Engineer: The target is an HPr-rel-A system PqqD family protein from Betaproteobacteria: MWHLTADTLVYAPASEEAAVIYNTASGDTHLVNALAAQVISLLGSTAASTDILLDRIADQYPAPPDPELLQVLESTLADLHRLDLITETSA

The starting binder is this nanobody, numbered sequentially: QVQLQESGGGLVQAGGSLRLSCAASGSISSFYLSTWYRQAPGKQREWVATMFSSGRTYYASSVEGRFTLSRDNAKNTVYLQMNSLKPEDTAVYYCNLSDSIFDYWGQGTQVTVSS

Predicted complex (target, then binder):
């Protein structure tokens, strides 16, 4: 199960293509792409597994589903985790 | 930070061809997605074509069979070959390259197809 960290705020004042993500503990600000912004938005509502995130994102991606989309999503999750914006727990 | 330079737009007669180029200032082999969008005046931006890093390509139904997406990693360039152009293909065409966290966009190149 993926979760936003407790200190992550989404601030998307600009465009549909990107979002500004603010970590309240570190003070860091990140400009992220549309896929990363969608992941953050989905996790703002509820925790989700990679499989649930994949299903939600595949439905909204303009190209038909491609096997590589899982790899792209996993790389996005790893980067968001490295930035301390999301965390994974077994619960 | 990667910068994108689009080129190859212009005025062409219906039935003609253009090749759009999207040259990146850095390596494109690290990008998962290469996408072209287009936007006609007064309309929403429309997806045109996407290429995954595997080389698999997908096209909007309005352009399938006429447009071909390709890349040259040695030149850090993505191409959109547009054949059998129609007046309804008139738009500003935008190149988008994505890695796992960031999107990079060009400024757009105008394509005008006269009847």
């Amino acid at each position: 199960m993926w979760h936003l960290t407790a200190d992550t705020l989404v601030y998307a004042p600009a465009s549909e293509e990107a979002a500004v993500i603010y970590n309240t503990a570190s003070g860091d600000t990140h400009l992220v792409n549309a896929l990363a912004a969608q992941v953050i938005s989905l996790l703002g509502s509820t925790a989700a597994s990679t499989d649930i995130l994949l299903d939600r994102i595949a439905d909204q991606y303009p190209a038909p589903p491609d096997p590589e989309l899982l790899q792209v999503l996993e790389s996005t999750l790893a980067d968001l985790h490295r930035l301390d914006l999301i965390t994974e727990t077994s619960a | 930070q990667v910068q994108l330079q689009e080129s190859g737009g212009g005025l062409v007669q219906a039935g003609g061809s253009l090749r759009l180029s999207c040259a990146a200032s850095g390596s494109i082999s690290s990008f998962y997605l290469s996408t072209w969008y287009r936007q006609a005046p007064g309309k929403q931006r429309e997806w045109v074509a996407t290429m995954f890093s595997s080389g698999r390509t997908y096209y909007a139904s309005s352009v399938e069979g006429r447009f071909t997406l390709s890349r040259d990693n040695a030149k850090n360039t993505v191409y959109l070959q547009m054949n059998s152009l129609k007046p309804e293909d008139t738009a500003v065409y935008y190149c988008n390259l994505s890695d796992s966290i960031f999107d990079y966009w060009g400024q757009g190149t105008q394509v005008t197809v006269s009847s």

Analyst: All structures and binding outcomes here are computer predictions, not measurements.

Engineer: The binder's Tyr58, in CDR2, rests against the target's Ala63, Pro64 and Asp66, hydrogen-bonding to the last. How would affinity compare with Tyr58→Thr?

Analyst: Predicted affinity is lower. The variant has no reliable pose, but threonine is probably too short to replace the ring.

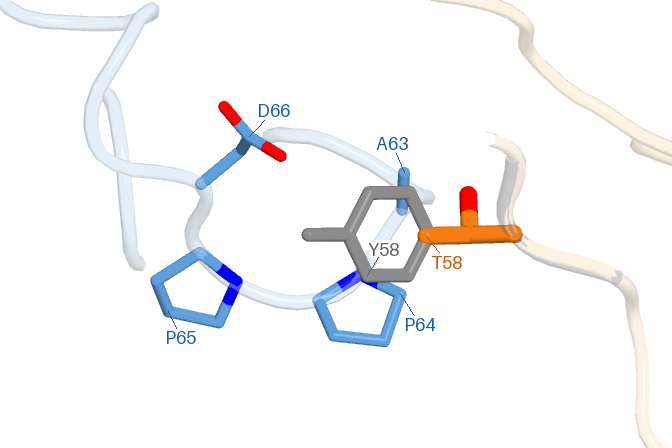
Tyr58→Thr overlaid on the earlier pose, with the old side chain gray, the new one orange and target residues Ala63 to Asp66 blue. Only one of the repeated predictions is pictured each time, with dashes for its possible hydrogen bonds; the text counts only contacts that most of the models share.

Engineer: Should Tyr58→Asn, replacing the same contacts, bind worse than the starting design?

Analyst: Yes, it is predicted to, and its placement is also uncertain. A small polar group apparently cannot stand in for tyrosine, which stays.

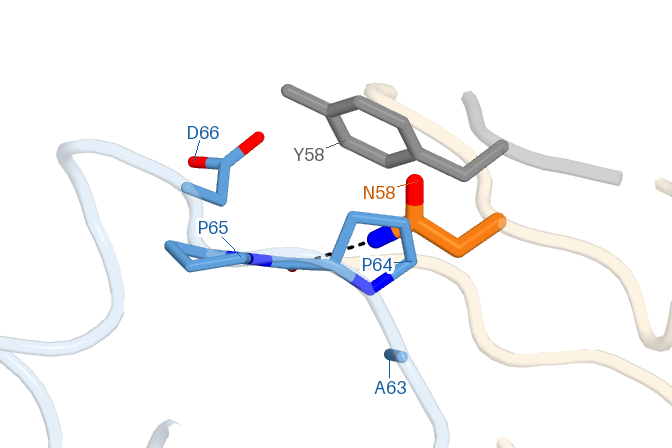
Tyr58→Asn beside target residues Ala63 to Asp66.

Engineer: In CDR3, Ser100 touches the target's Ser75 and hydrogen-bonds to Asp79, with a backbone bond to Thr76. Does Ser100→Ile retain less affinity?

Analyst: Yes, less is predicted. No dependable pose emerges, though isoleucine adds bulk and lacks the hydroxyl that likely suits Asp79.

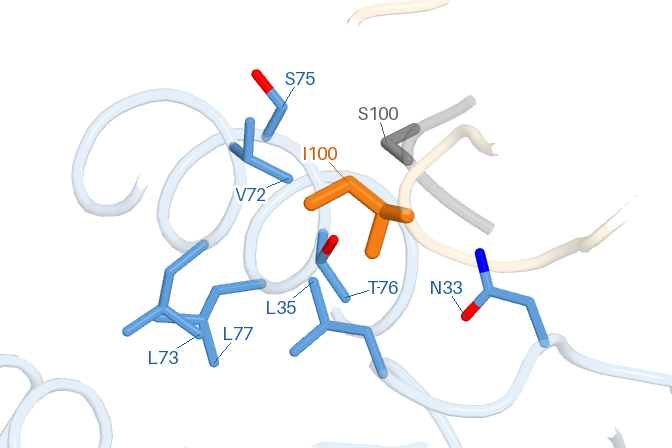
Ser100→Ile overlaid on the earlier pose, near the target's Val72, Ser75 and Thr76.

Engineer: Its neighbour Ile101 lies against the target's Asp79 and Leu80 and pairs backbones with Asn33. Would Ile101→Met make a stronger or weaker binder?

Analyst: Stronger, by prediction, so this becomes the current lead. Methionine keeps those contacts and reaches the target's Val32. Its flexible chain may fit this largely hydrophobic patch better.

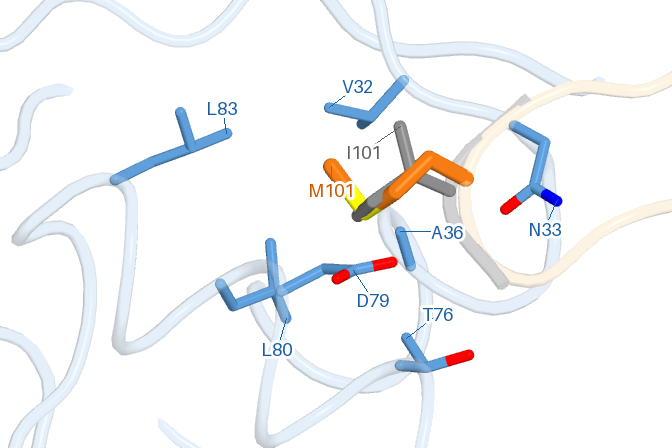
Ile101→Met among the target's Val32, Asn33, Asp79 and Leu80.

Engineer: Ser53 in CDR2 hydrogen-bonds to the target's Glu68 through backbone and side chain. Imagine the current lead with Ser53→Arg. How does affinity compare?

Analyst: Computed affinity is higher, and the mutation is kept. Arg53 only grazes Glu68, but the binder's Arg56 gains a salt bridge to it. Extra positive charge plausibly suits this acidic stretch.

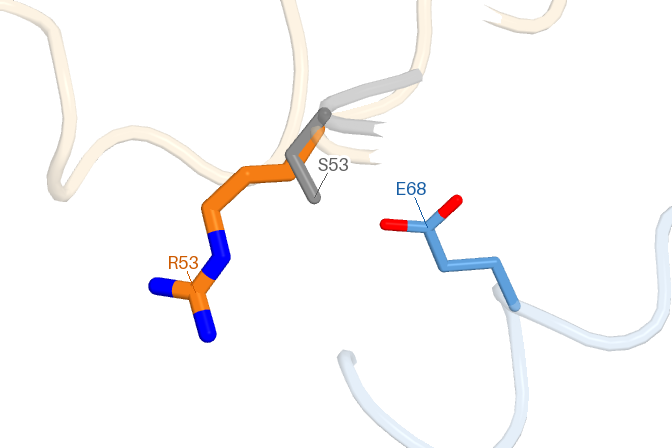
Ser53→Arg beside the target's Glu68.

Engineer: Tyr32 in CDR1 sits on the target's helix at Val72 and Ser75, hydrogen-bonding to the serine. Should Tyr32→Trp bind worse?

Analyst: No, predicted binding is about the same. Tryptophan preserves those contacts and adds the target's Glu68 and Gln71, to no evident benefit, so tyrosine stays.

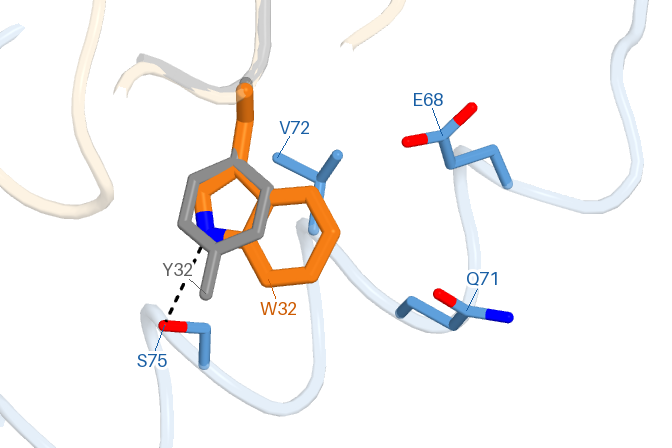
Tyr32→Trp with the target's Glu68, Gln71, Val72 and Ser75.

Engineer: Phe52 in CDR2 leans on the target's Asp66 and Glu68. Does Phe52→Tyr retain less affinity?

Analyst: No, it is expected to retain about as much. The contacts are unchanged and the hydroxyl seems to find no partner, so the current lead stands.

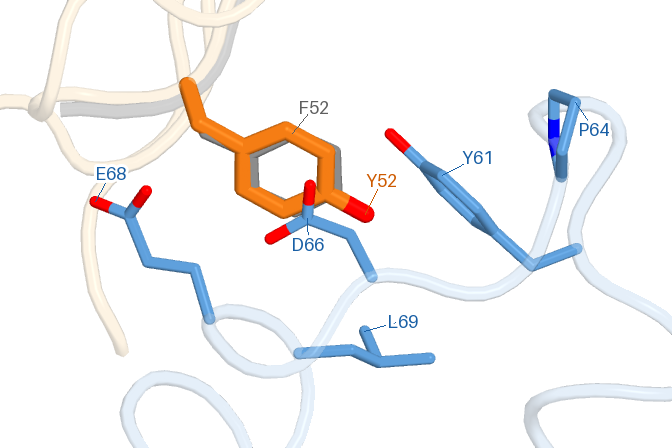
Phe52→Tyr near the target's Asp66, Glu68 and Leu69.

Engineer: The binder's Tyr32 and Ser100 hydrogen-bond to the target's Ser75 and Asp79 respectively. Is Tyr32→Gln + Ser100→Gln stronger or weaker?

Analyst: Far weaker in the prediction, with no trustworthy pose. Losing the ring or crowding position 100 could be responsible, but this trial cannot separate them.

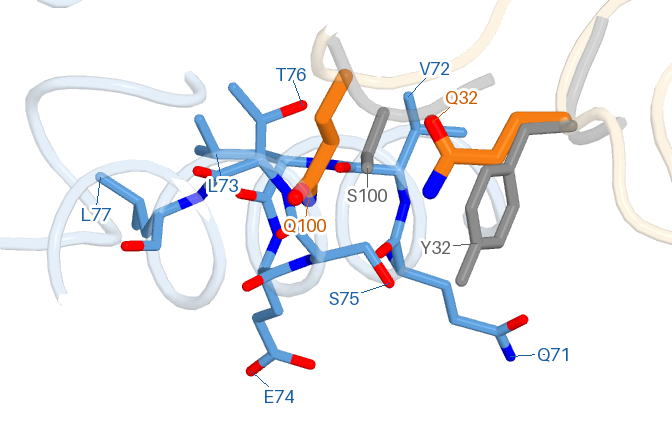
Tyr32→Gln + Ser100→Gln overlaid on the earlier pose, along target residues Gln71 to Leu77.

Engineer: Thr50 in CDR2 just brushes the target's Tyr61 and Ala63. How would a version differing only by Thr50→Lys compare?

Analyst: Its predicted affinity is much lower, and its position on the target is unresolved. A long, charged side chain may be hard to accommodate beside these largely nonpolar residues.

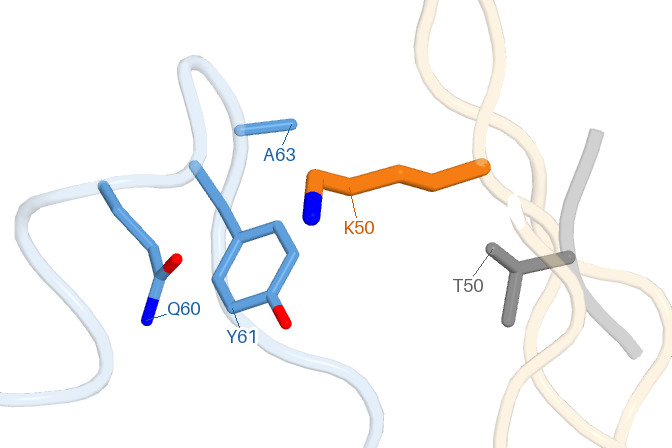
Thr50→Lys near the target's Gln60, Tyr61 and Ala63.

Engineer: The binder's Leu33 meets the target's Tyr61, while Phe52 meets Asp66 and Glu68. Should Leu33→Lys + Phe52→Ala bind worse than the current lead?

Analyst: Yes, it is predicted to bind far worse. No clear pose results. Both mutations probably sacrifice nonpolar packing, though neither can be blamed alone.

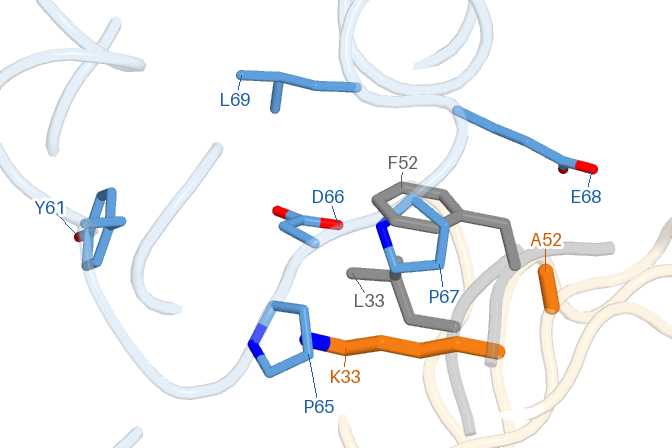
Leu33→Lys + Phe52→Ala with the target's Tyr61, Asp66 and Glu68.

Engineer: Back at the binder's Thr50, with its light touch on the target's Tyr61 and Ala63, does Thr50→Val retain less affinity?

Analyst: Yes, computed affinity falls, so threonine stays. Valine skims only Ala63. Since the side chains are similar in size, the hydroxyl may matter, although the contacts do not show how.

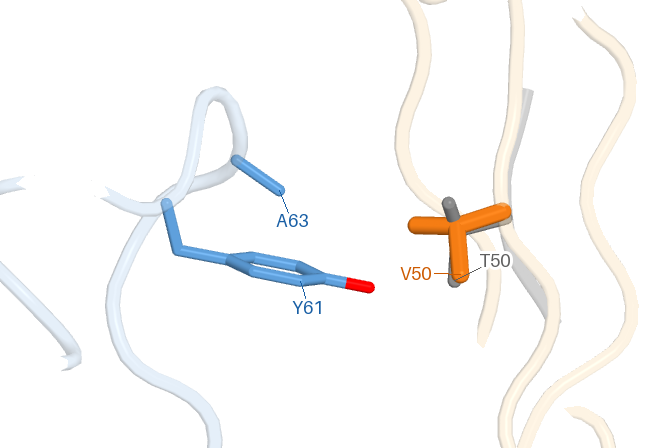
Thr50→Val beside the target's Tyr61 and Ala63.

Engineer: The binder's Phe52 rests on the target's Asp66 and Glu68, and Asp99 in CDR3 makes a backbone hydrogen bond to the target's Asn33. Would you call Phe52→Trp + Asp99→Ser stronger or weaker?

Analyst: Stronger, as modelled, and both join the current lead. Trp52 additionally reaches the target's Leu69, Ser99 keeps the backbone bond, and the binder's Asp103 gains a hydrogen bond to Asn33. Meanwhile, Arg56 loses its bridge to the target's Glu68, and Met101 its contact with Val32. The larger ring could help, as could shedding a negative charge against an acidic target.

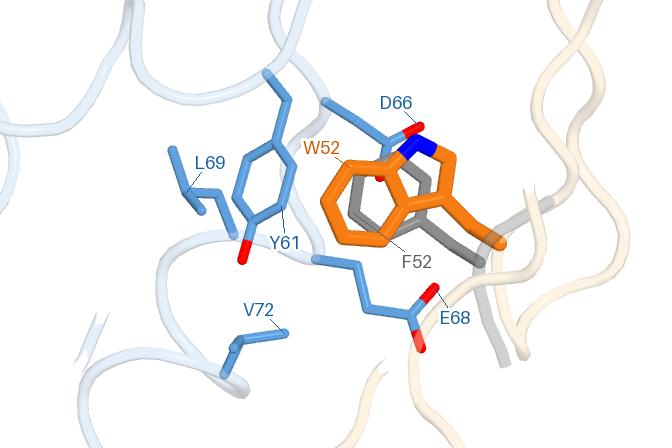
Phe52→Trp among the target's Asp66, Glu68 and Leu69.

Engineer: The binder's Tyr32 still touches the target's Val72 and hydrogen-bonds to Ser75. Imagine Tyr32→Phe. What happens to affinity?

Analyst: It is predicted to rise, making this the current lead. Phenylalanine gives up the hydrogen bond and lies against the target's Gln71, Val72 and Ser75. Tryptophan kept that bond without a gain, so ring fit seems to matter more.

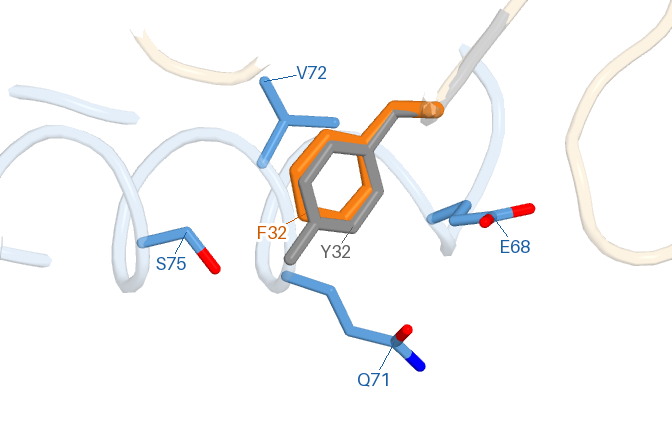
Tyr32→Phe against the target's Gln71, Val72 and Ser75.

Engineer: The binder's Arg56 forms a salt bridge with the target's Asp66, and its Asp103 hydrogen-bonds to the target's Asn33. Should Arg56→Lys + Asp103→Asn bind worse?

Analyst: Yes, predicted binding is much worse, and the variant cannot be placed reliably. Both mutations look conservative, but arginine's broad charged group, aspartate's charge or both may be needed.

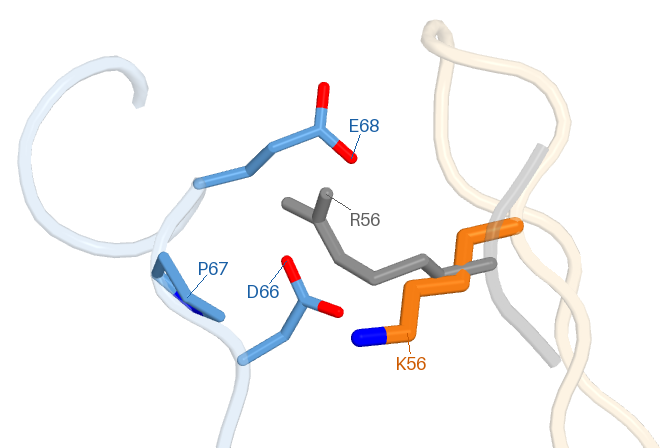
Arg56→Lys near the target's Asp66, Pro67 and Glu68.

Engineer: The binder's Ser100 now nestles against the target's Ser75 and Thr76, still bonding to Asp79. Does Ser100→Asp retain less affinity?

Analyst: Yes, far less is predicted. Aspartate hydrogen-bonds to Ser75 and keeps the backbone bond to Thr76, but sits close to Asp79, which likely repels it. Elsewhere, the binder's Tyr37 loses contact with the target's Pro62, as do Thr50 and Tyr58 with Ala63.

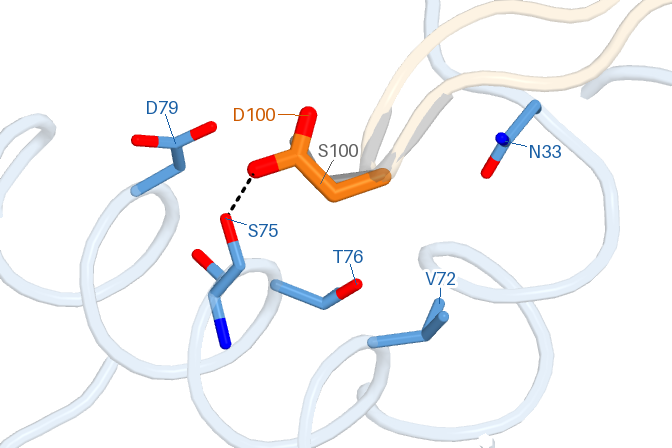
Ser100→Asp with the target's Ser75, Thr76 and Asp79.

Engineer: The binder's Met101 pairs backbones with the target's Asn33 and touches Asp79 and Leu80. Would the reversal Met101→Ile be stronger or weaker?

Analyst: Weaker, by prediction, so methionine stays. Isoleucine keeps those contacts and adds the target's Ala36 and Thr76. The binder's Trp52 gains the target's Val72, while Tyr37 and Ser100 lose packing against Pro62 and Thr76 respectively. The branched side chain may shift its neighbours, but the contacts give no clear explanation.

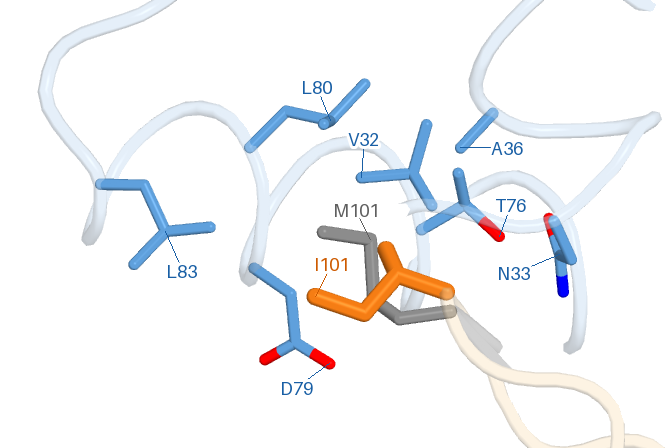
Met101→Ile among the target's Ala36, Thr76, Asp79 and Leu80.

Engineer: Which design comes out best overall?

Analyst: The one carrying Tyr32→Phe + Phe52→Trp + Ser53→Arg + Asp99→Ser + Ile101→Met, which has a confidently modelled interface and is predicted to bind far better than the start: QVQLQESGGGLVQAGGSLRLSCAASGSISSFFLSTWYRQAPGKQREWVATMWRSGRTYYASSVEGRFTLSRDNAKNTVYLQMNSLKPEDTAVYYCNLSSSMFDYWGQGTQVTVSS

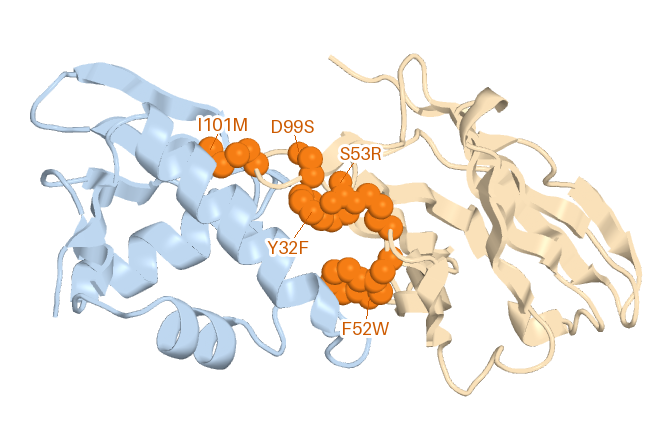
The final complex, with the target pale blue, the binder pale orange and the mutated side chains as orange spheres.

Engineer: What does this target want from a binder?

Analyst: The predictions favor aromatic rings at binder positions 32, 52 and 58: phenylalanine on the target's helix around Val72, tryptophan near Leu69 (tried only together with Ser99), and tyrosine on the loop from Ala63 to Asp66. They also favor positive charge nearby, where the final design's Arg53 and Arg56 form salt bridges with the target's Glu68 and Asp66. In CDR3, they prefer a small hydroxyl at 100 facing the target's Asp79 and flexible methionine at 101 against Leu80, with hydrogen bonds to the target's Asn33 preserved.

They disfavor shortening the binder's Tyr58, putting bulk or negative charge at 100, and replacing Thr50 with lysine or valine. Its Leu33, Arg56 and Asp103 are also worth keeping, though that evidence comes only from paired mutations.